# Mutating a minibinder against shikimate kinase

The target is shikimate kinase: MAEGTVHKGLILHKTIVFVGMMGAGKTAVGRTLAAQLGVMFRDSDHEIEEAANMTIAEIFARDGEPFFRRKESQVIERLLEGKPGVLSTGGGAFLSADNRQMISRMGVSVWLDADLDLLWERVRHKDTRPLLRTPDPKGTLRQLYEARVPVYAQADVAVPSAPGLSLDQMAKRVKAALLDNRPDVLEKVE

The starting minibinder is: MDEDDEEYLELLEMLSSLNYLLEEMKNTDPDSPEYKKYKEQYEKAYKQYKVLRAIVRIERARR

Structure prediction before any mutation:
């Protein structure tokens, strides 16, 4: 079993896995939290590319979504078995019931809970996104949001986001939630 | 992560939602209000997926 390392009076015992919508800030908050805890940050989509030795585009073109989802589950499991760290996932990873159970058993799932308006404000400024070229971009985002929120709500921990919160403030909220509610995951030592 | 990959990641987001909704419908009584809700969500998401897929395919062909 991989052991956590004490950093600034804290020890992480299980990997923190961020779940949530595109635009929720999983990668940015995750990098910030990993730095504050002195642990590694990983992005599951990047790790899938490394494990497959293929870009996401190549994976999709060759074998489609089922292959991507199998590699995704395999990669997430491998990362959960390793040294505790912080992992950001693609928005669809948590839609798998098997992934939800695996993450809850071996790590902790943290939903960055941002409402639709906040997500839209973050997404609409990314002019390269294909979503923005659809006839009703906010409606497309709303459809994803409404289908997924009941699933993300099944995360082990939910941390609300709000306009104006810095990355440091969000990471602090995640730390506080884990220290208060999951001392088996994040423990204050002396 | 390559910006070109973001287009496929958005398609994967839509496909994942479609697959999830299909699984929920399969596990739900077809005569229930829950099934009707999932079916309506699926039909809307599928229309949006087709549009997004067409946009991504056209943009890729131009490159």
């Amino acid at each position: 079993m991989a052991e956590g390392t004490v950093h600034k009076g804290l020890i992480l015992h299980k990997t923190i896995v961020f779940v949530g919508m595109m635009g929720a800030g999983k990668t940015a908050v995750g990098r910030t939290l990993a730095a504050q805890l002195g642990v590694m940050f990983r992005d599951s989509d990047h790790e899938i590319e490394e494990a497959a030795n293929m870009t996401i585009a190549e994976i999709f073109a060759r074998d489609g979504e089922p292959f991507f989802r199998r590699k995704e589950s395999q990669v997430i499991e491998r990362l959960l078995e390793g040294k505790p760290g912080v992992l950001s996932t693609g928005g669809g990873a948590f839609l798998s019931a098997d992934n939800r159970q695996m993450i809850s058993r071996m790590g902790v799932s943290v939903w960055l809970d941002a409402d639709l308006d906040l997500l839209w404000e973050r997404v609409r400024h990314k002019d390269t996104r294909p979503l923005l070229r659809t006839p009703d971009p906010k409606g497309t985002l709303r459809q994803l949001y409404e289908a997924r929120v009941p699933v993300y709500a099944q995360a082990d921990v939910a941390v609300p986001s709000a306009p104006g919160l810095s990355l440091d403030q969000m990471a602090k909220r995640v730390k506080a939630a884990l220290l208060d509610n999951r001392p088996d995951v994040l423990e204050k030592v002396e | 992560m390559d910006e070109d990959d973001e287009e496929y990641l958005e398609l994967l987001e839509m496909l994942s939602s479609l697959n999830y909704l299909l699984e929920e419908m399969k596990n739900t009584d077809p005569d229930s209000p829950e099934y009707k809700k999932y079916k309506e969500q699926y039909e809307k998401a599928y229309k949006q997926y087709k549009v997004l897929r067409a946009i991504v395919r056209i943009e890729r062909a131009r490159r």

Every structure and outcome here is a computational prediction, and none has been confirmed by experiment.

## Design 1: E13F

Versus the starting design, the E13F variant is predicted to be a far weaker binder. Glu13, in the binder's first helix, forms a salt bridge with target Arg148, hydrogen bonds to the backbone of target Gly91 and Gly92, and lies against target Met22. A phenylalanine ring offers neither charge nor hydrogen bonding, which plausibly explains the loss. The variant cannot be placed reliably on the target, so its own contacts are unknown.

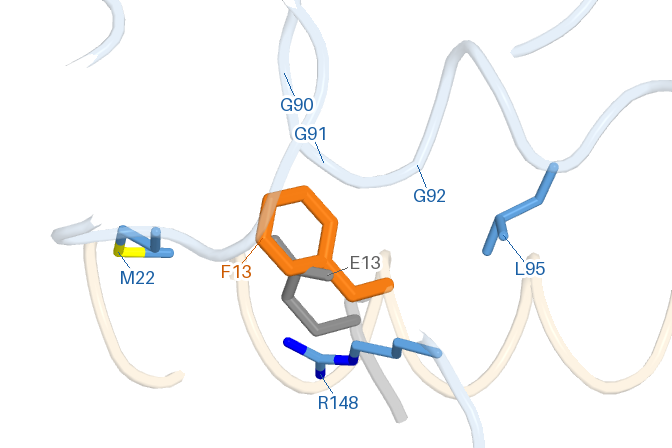
E13F, with the old side chain in gray, the new one in orange, and target residues including Met22, Gly91 and Arg148 in blue. In every panel, a dashed line is a polar contact in that particular model; the discussion ignores those that don't recur across predictions.

## Design 2: L12Y

For the L12Y variant, the predicted strength of binding shrinks. Binder Leu12, also in the first helix, nestles against target Phe60, Glu65 and Phe68. Tyrosine is longer and ends in a polar hydroxyl, so it may be harder to seat on this largely aromatic patch, though no dependable complex emerges to show this.

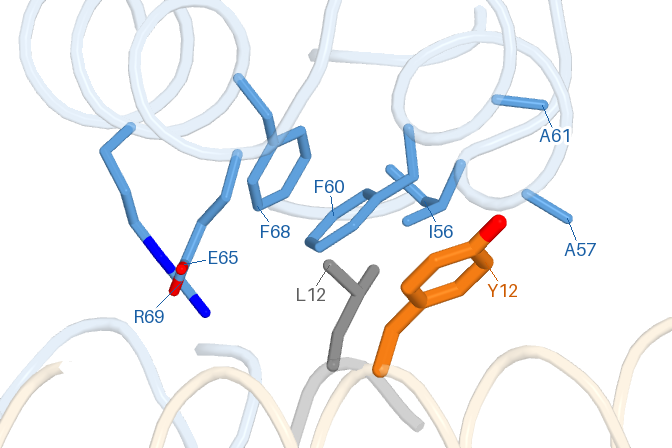
L12Y beside target Phe60, Glu65, Phe68 and Arg69.

## Design 3: M1W

The M1W mutation is predicted to reduce affinity for the target sharply. Met1 sits in a loop at the binder's amino terminus and only grazes target Asp45 and Glu49. With tryptophan there, the binder's placement becomes uncertain. Such faint original contacts do not explain so large a loss.

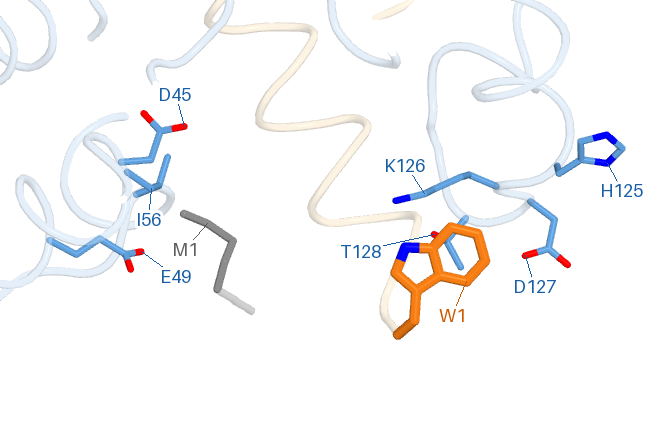
M1W, overlaid on the starting design's pose, with target Asp45, Glu49 and His125 through Thr128.

## Design 4: E13S

Should E13S be made, recognition of the target is expected to deteriorate greatly. Serine can hydrogen bond, but it is uncharged and probably too short to reach target Arg148 and the glycine backbone as glutamate does. No clear binding mode emerges. Since both a small and a large replacement fare badly, the loss of the carboxylate is a likelier cause than crowding alone.

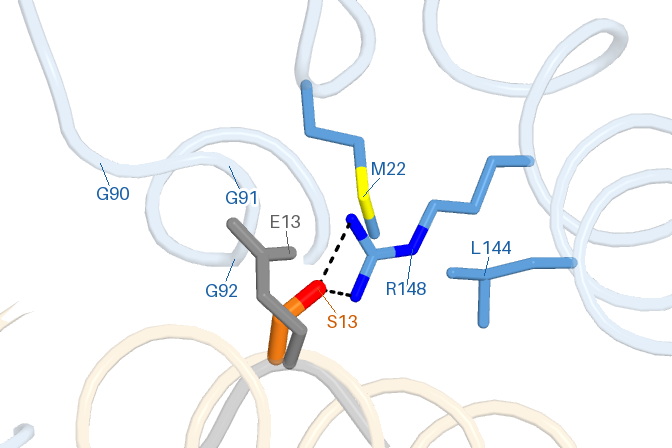
E13S near target Gly91, Gly92 and Arg148.

## Design 5: M1V

Modelling suggests that M1V does not appreciably affect recognition of the target. Valine gives up methionine's light brush with target Asp45 and Glu49 and finds no lasting partner. Elsewhere, binder Glu3 meets target Thr128, while binder Asp5 loses its contact with target Ile56 and its hydrogen bond to target Ala57. Methionine seems dispensable, but the starting design remains the current lead.

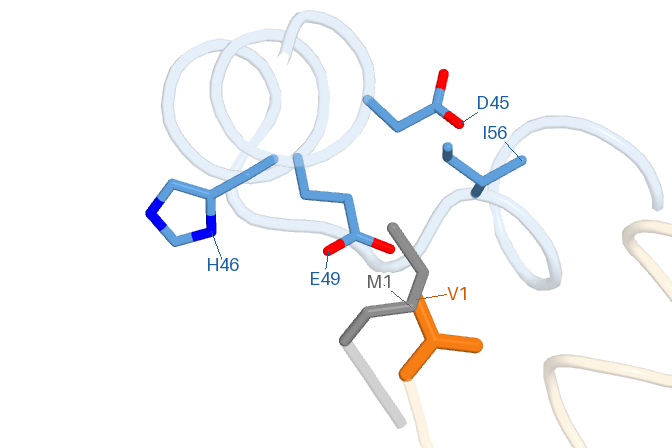
M1V with target Asp45, His46, Glu49 and Ile56.

## Design 6: D5L

The D5L variant's predicted affinity sinks below that of the current lead. Binder Asp5, early in the first helix, touches target Ile56 and hydrogen bonds to the backbone of target Ala57, although it lies near the like charge of target Glu49. Leucine would remove both the repulsion and the bond, and the variant has no well-defined placement. M1V loses that bond without penalty, so the bond alone is an incomplete explanation.

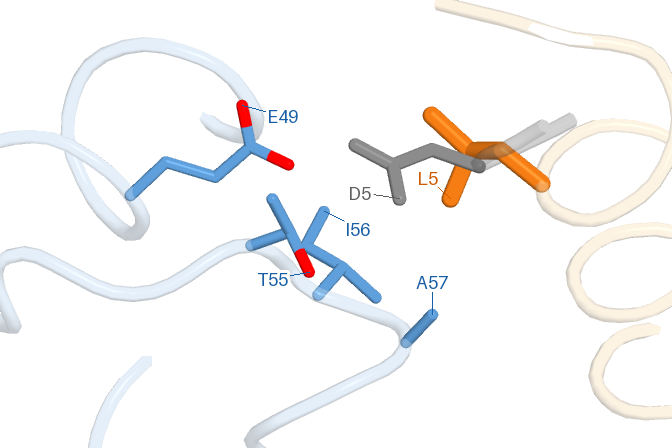
D5L next to target Glu49, Ile56 and Ala57.

## Design 7: E13D

Versus the current lead, the E13D variant is computed to be the weaker binder. Aspartate keeps the negative charge but is one methylene shorter, and the complex is again uncertain. The loss is milder than with phenylalanine or serine, suggesting that charge helps but that glutamate's length is needed to engage target Arg148 and its surroundings fully.

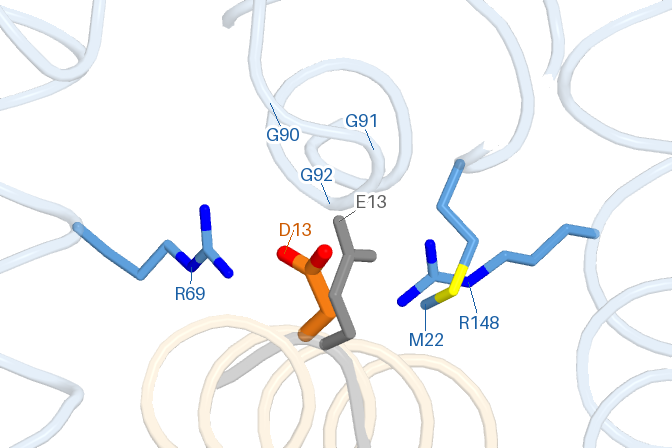
E13D, superimposed on the starting design's pose, with target Gly91, Gly92 and Arg148.

## Design 8: M14T

With M14T, the modelled strength of binding shrinks dramatically. Met14 extends from the binder's first helix to rest on target Thr140 and Leu144. Threonine is short, more polar and less favorable in a helix, so it may leave that surface uncovered. The prediction gives no trustworthy arrangement in which to check this.

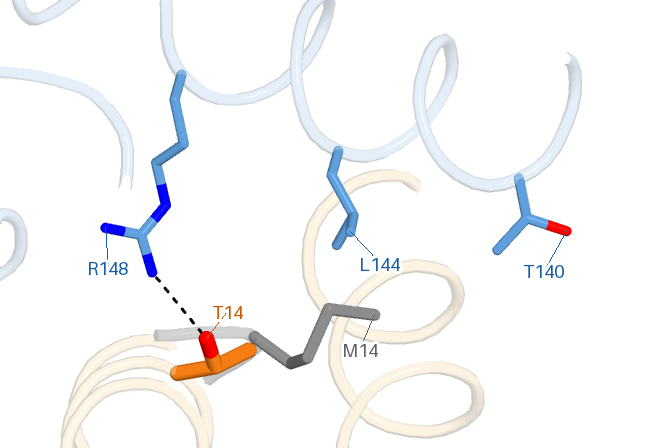
M14T facing target Thr140, Leu144 and Arg148.

## Design 9: Y8K

The Y8K mutation greatly reduces predicted affinity for the target. Tyr8, in the binder's first helix, lays its ring against target Ala57 and Phe60. Lysine replaces that broad surface with a flexible, charged chain, probably a poor match for two nonpolar partners. Where the variant would sit is unresolved.

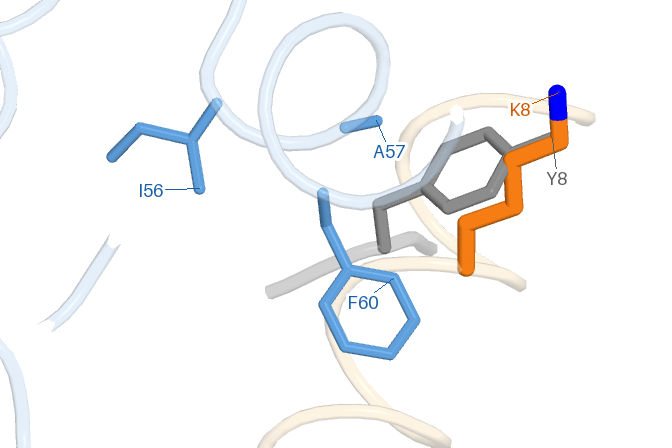
Y8K alongside target Ile56, Ala57 and Phe60.

## Design 10: Q48T

Should Q48T be made, recognition of the target is predicted to improve. Gln48, in the binder's second helix, leans on target Thr140 and Gln143. Threonine keeps the Thr140 contact and forms a hydrogen bond to Gln143, perhaps helped by having less flexibility to lose on binding. Binder Glu3 and Asp5 change contacts just as in the neutral M1V variant, which points to the new bond as the likelier benefit. This design becomes the current lead.

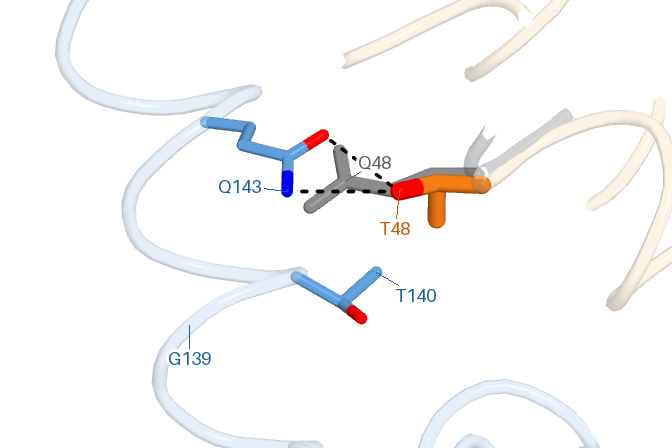
Q48T with target Gly139, Thr140 and Gln143.

## Design 11: E6D

Modelling suggests that E6D leaves recognition of the target about the same. In the current lead, Glu6 of the binder's first helix hydrogen bonds to target Thr128, whereas the shorter aspartate only skims target Thr128 and Pro130. That bond apparently contributes little. The mutation is not carried forward.

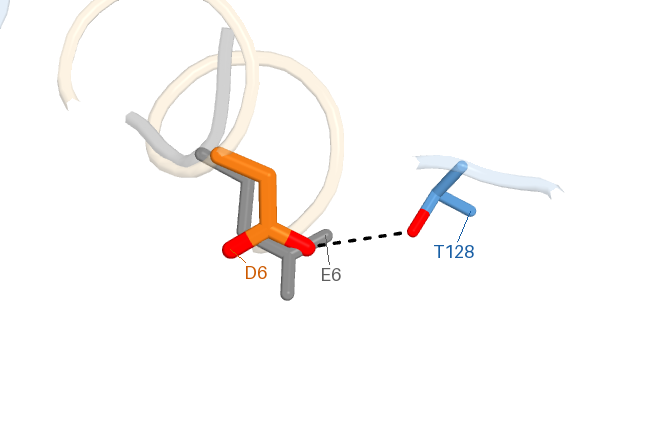
E6D near target Thr128.

## Design 12: L52F

The L52F variant's computed affinity sinks far below that of the current lead. Leu52, in the binder's second helix, sits against target Pro130. Phenylalanine is also hydrophobic, so its larger, rigid ring is the likely difficulty. It could crowd the target or the binder's own helices, but the complex is too uncertain to tell.

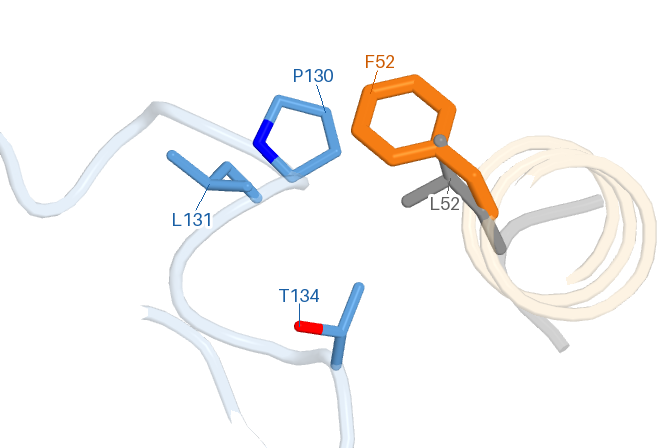
L52F beside target Pro130, Leu131 and Thr134.

## Design 13: E13F on the Q48T background

Versus the current lead, the E13F variant is predicted to be much the weaker binder. Binder Glu13 still holds its salt bridge to target Arg148 and its hydrogen bonds to target Gly91 and Gly92, and phenylalanine again leaves the binder without a reliable placement. The gain from Q48T does not appear to cover the loss of these polar contacts.

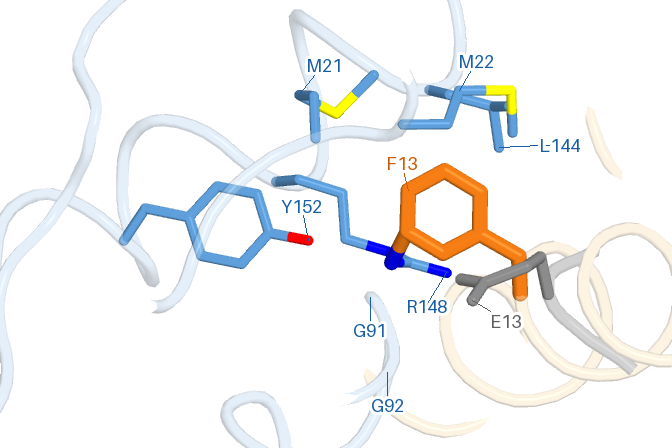
E13F on the Q48T background, with target Met22, Gly91, Gly92 and Arg148.

## Design 14: E10W

For the E10W variant, the predicted strength of binding grows. Glu10, in the binder's first helix, lies along target Arg129, Pro130 and Leu131, with a salt bridge to Arg129 and a hydrogen bond to the Leu131 backbone. Tryptophan trades those polar bonds for contact with a hydrophobic cluster of target Met22, Val123, Leu131, Leu141 and Leu144. Burying the large indole there plausibly repays the cost.

Binder Glu13 also gains contact with target Met22, and binder Lys44 with target Gln143, while binder Val56 leaves target Pro130. E10W joins Q48T in the current lead.

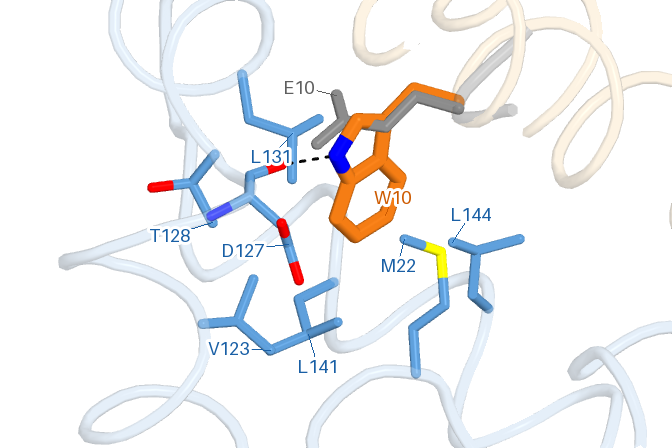
E10W among target Met22, Val123, Leu131, Leu141 and Leu144.

## Design 15: S17T

The S17T mutation enhances predicted affinity for the target. Ser17, in the binder's first helix, hydrogen bonds to target Arg148. Threonine preserves that bond and also reaches target Leu144. Its extra methyl group probably adds nonpolar contact without sacrificing the useful hydroxyl. S17T is carried forward into the current lead.

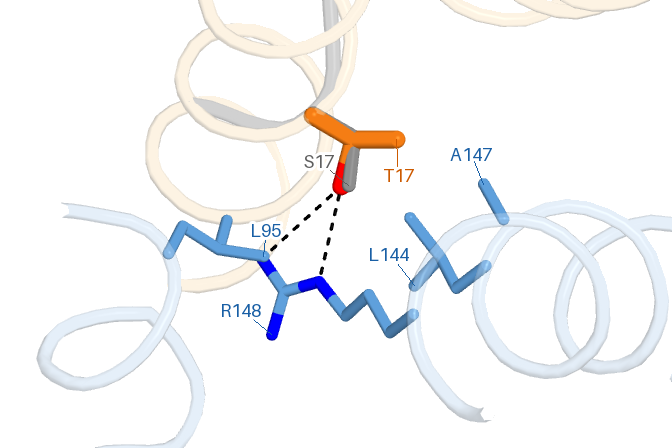
S17T with target Leu95, Leu144, Ala147 and Arg148.

## Design 16: L12Y on the E10W, S17T and Q48T background

Should L12Y be made now, recognition of the target is expected to continue essentially unaltered. Binder Leu12 touches target Phe60, Glu65 and Phe68. Tyrosine keeps Phe60 but shifts to target Ile56 and Ala57, hydrogen bonding to the latter's backbone. Binder Leu9 and Glu13 gain contacts with target Met22 and Leu144, respectively. Against that, binder Tyr8 loses target Phe60 and Ala61, and binder Asp5 leaves target Ala57 and approaches the like-charged target Glu49.

These changes seem to cancel, and the mutation is not kept. It is unfavorable in the starting design, so its effect depends on the rest of the binder.

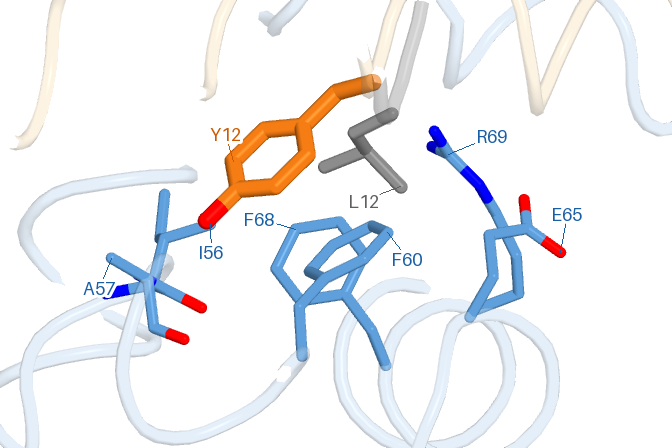
L12Y on the three-mutation background, with target Ile56, Ala57, Phe60 and Phe68.

## Design 17: E13F on the E10W, S17T and Q48T background

Modelling suggests that E13F severely hinders recognition of the target. In the current lead, binder Glu13 touches target Met22 and retains its salt bridge to target Arg148, though the glycine hydrogen bonds are no longer seen. This time the variant does settle into place, with its ring against target Met21, Met22, Gly91, Leu144 and Arg148 and its backbone still hydrogen bonded to Arg148.

Binder Ser16 gains a hydrogen bond to that arginine, while binder Asp5, Tyr8 and Leu9 lose contacts with target Ala57, Ala61 and Ile56, respectively. The added nonpolar contact apparently cannot make up for these losses and the missing salt bridge. The current lead keeps Glu13.

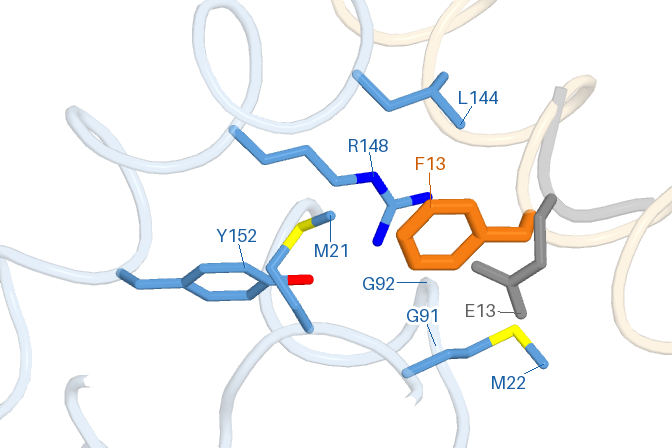
E13F on the three-mutation background, with target Met21, Met22, Leu144 and Arg148.

## The final design

The best design overall is design 15, which carries E10W, S17T and Q48T. It is predicted to bind far better than the starting minibinder, and its interface is modelled with confidence.

Its sequence is: MDEDDEEYLWLLEMLSTLNYLLEEMKNTDPDSPEYKKYKEQYEKAYKTYKVLRAIVRIERARR

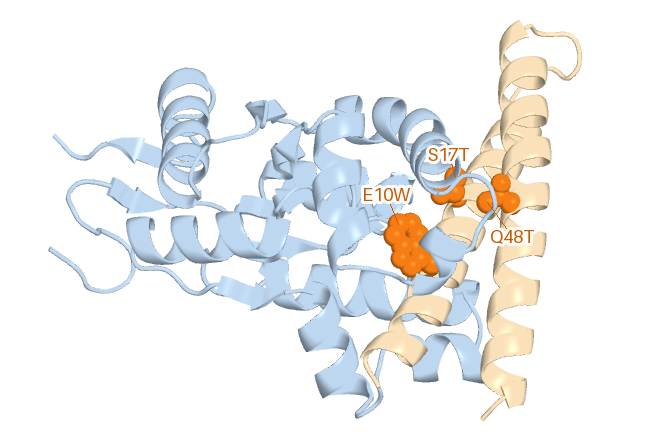
The whole final complex, with the target in pale blue, the binder in pale orange, and binder Trp10, Thr17 and Thr48 as orange spheres.

## What this target wants from a binder

The predictions favor an interface carried mainly by the binder's first helix, with glutamate at position 13 paired with target Arg148. Both its charge and its length appear to matter. Around that pair they favor nonpolar contact: tryptophan at 10 in the target's hydrophobic cluster, methionine at 14 against target Leu144, and threonine at 17, which touches Leu144 while hydrogen bonding to Arg148.

The patch around target Phe60 suits the binder's aromatic Tyr8 and aliphatic Leu12, and tyrosine at 12 is neutral at best. On the second helix, the predictions favor threonine at 48, bonded to target Gln143, and leucine at 52, which touches target Thr134 in the final design.

They disfavor phenylalanine, serine or even aspartate at binder position 13, along with lysine at 8, threonine at 14, leucine at 5, tryptophan at 1 and phenylalanine at 52. Valine at 1 and aspartate at 6 are tolerated without benefit. Added hydrophobic bulk seems to help where it meets a matching nonpolar surface and leaves the salt bridge to target Arg148 intact.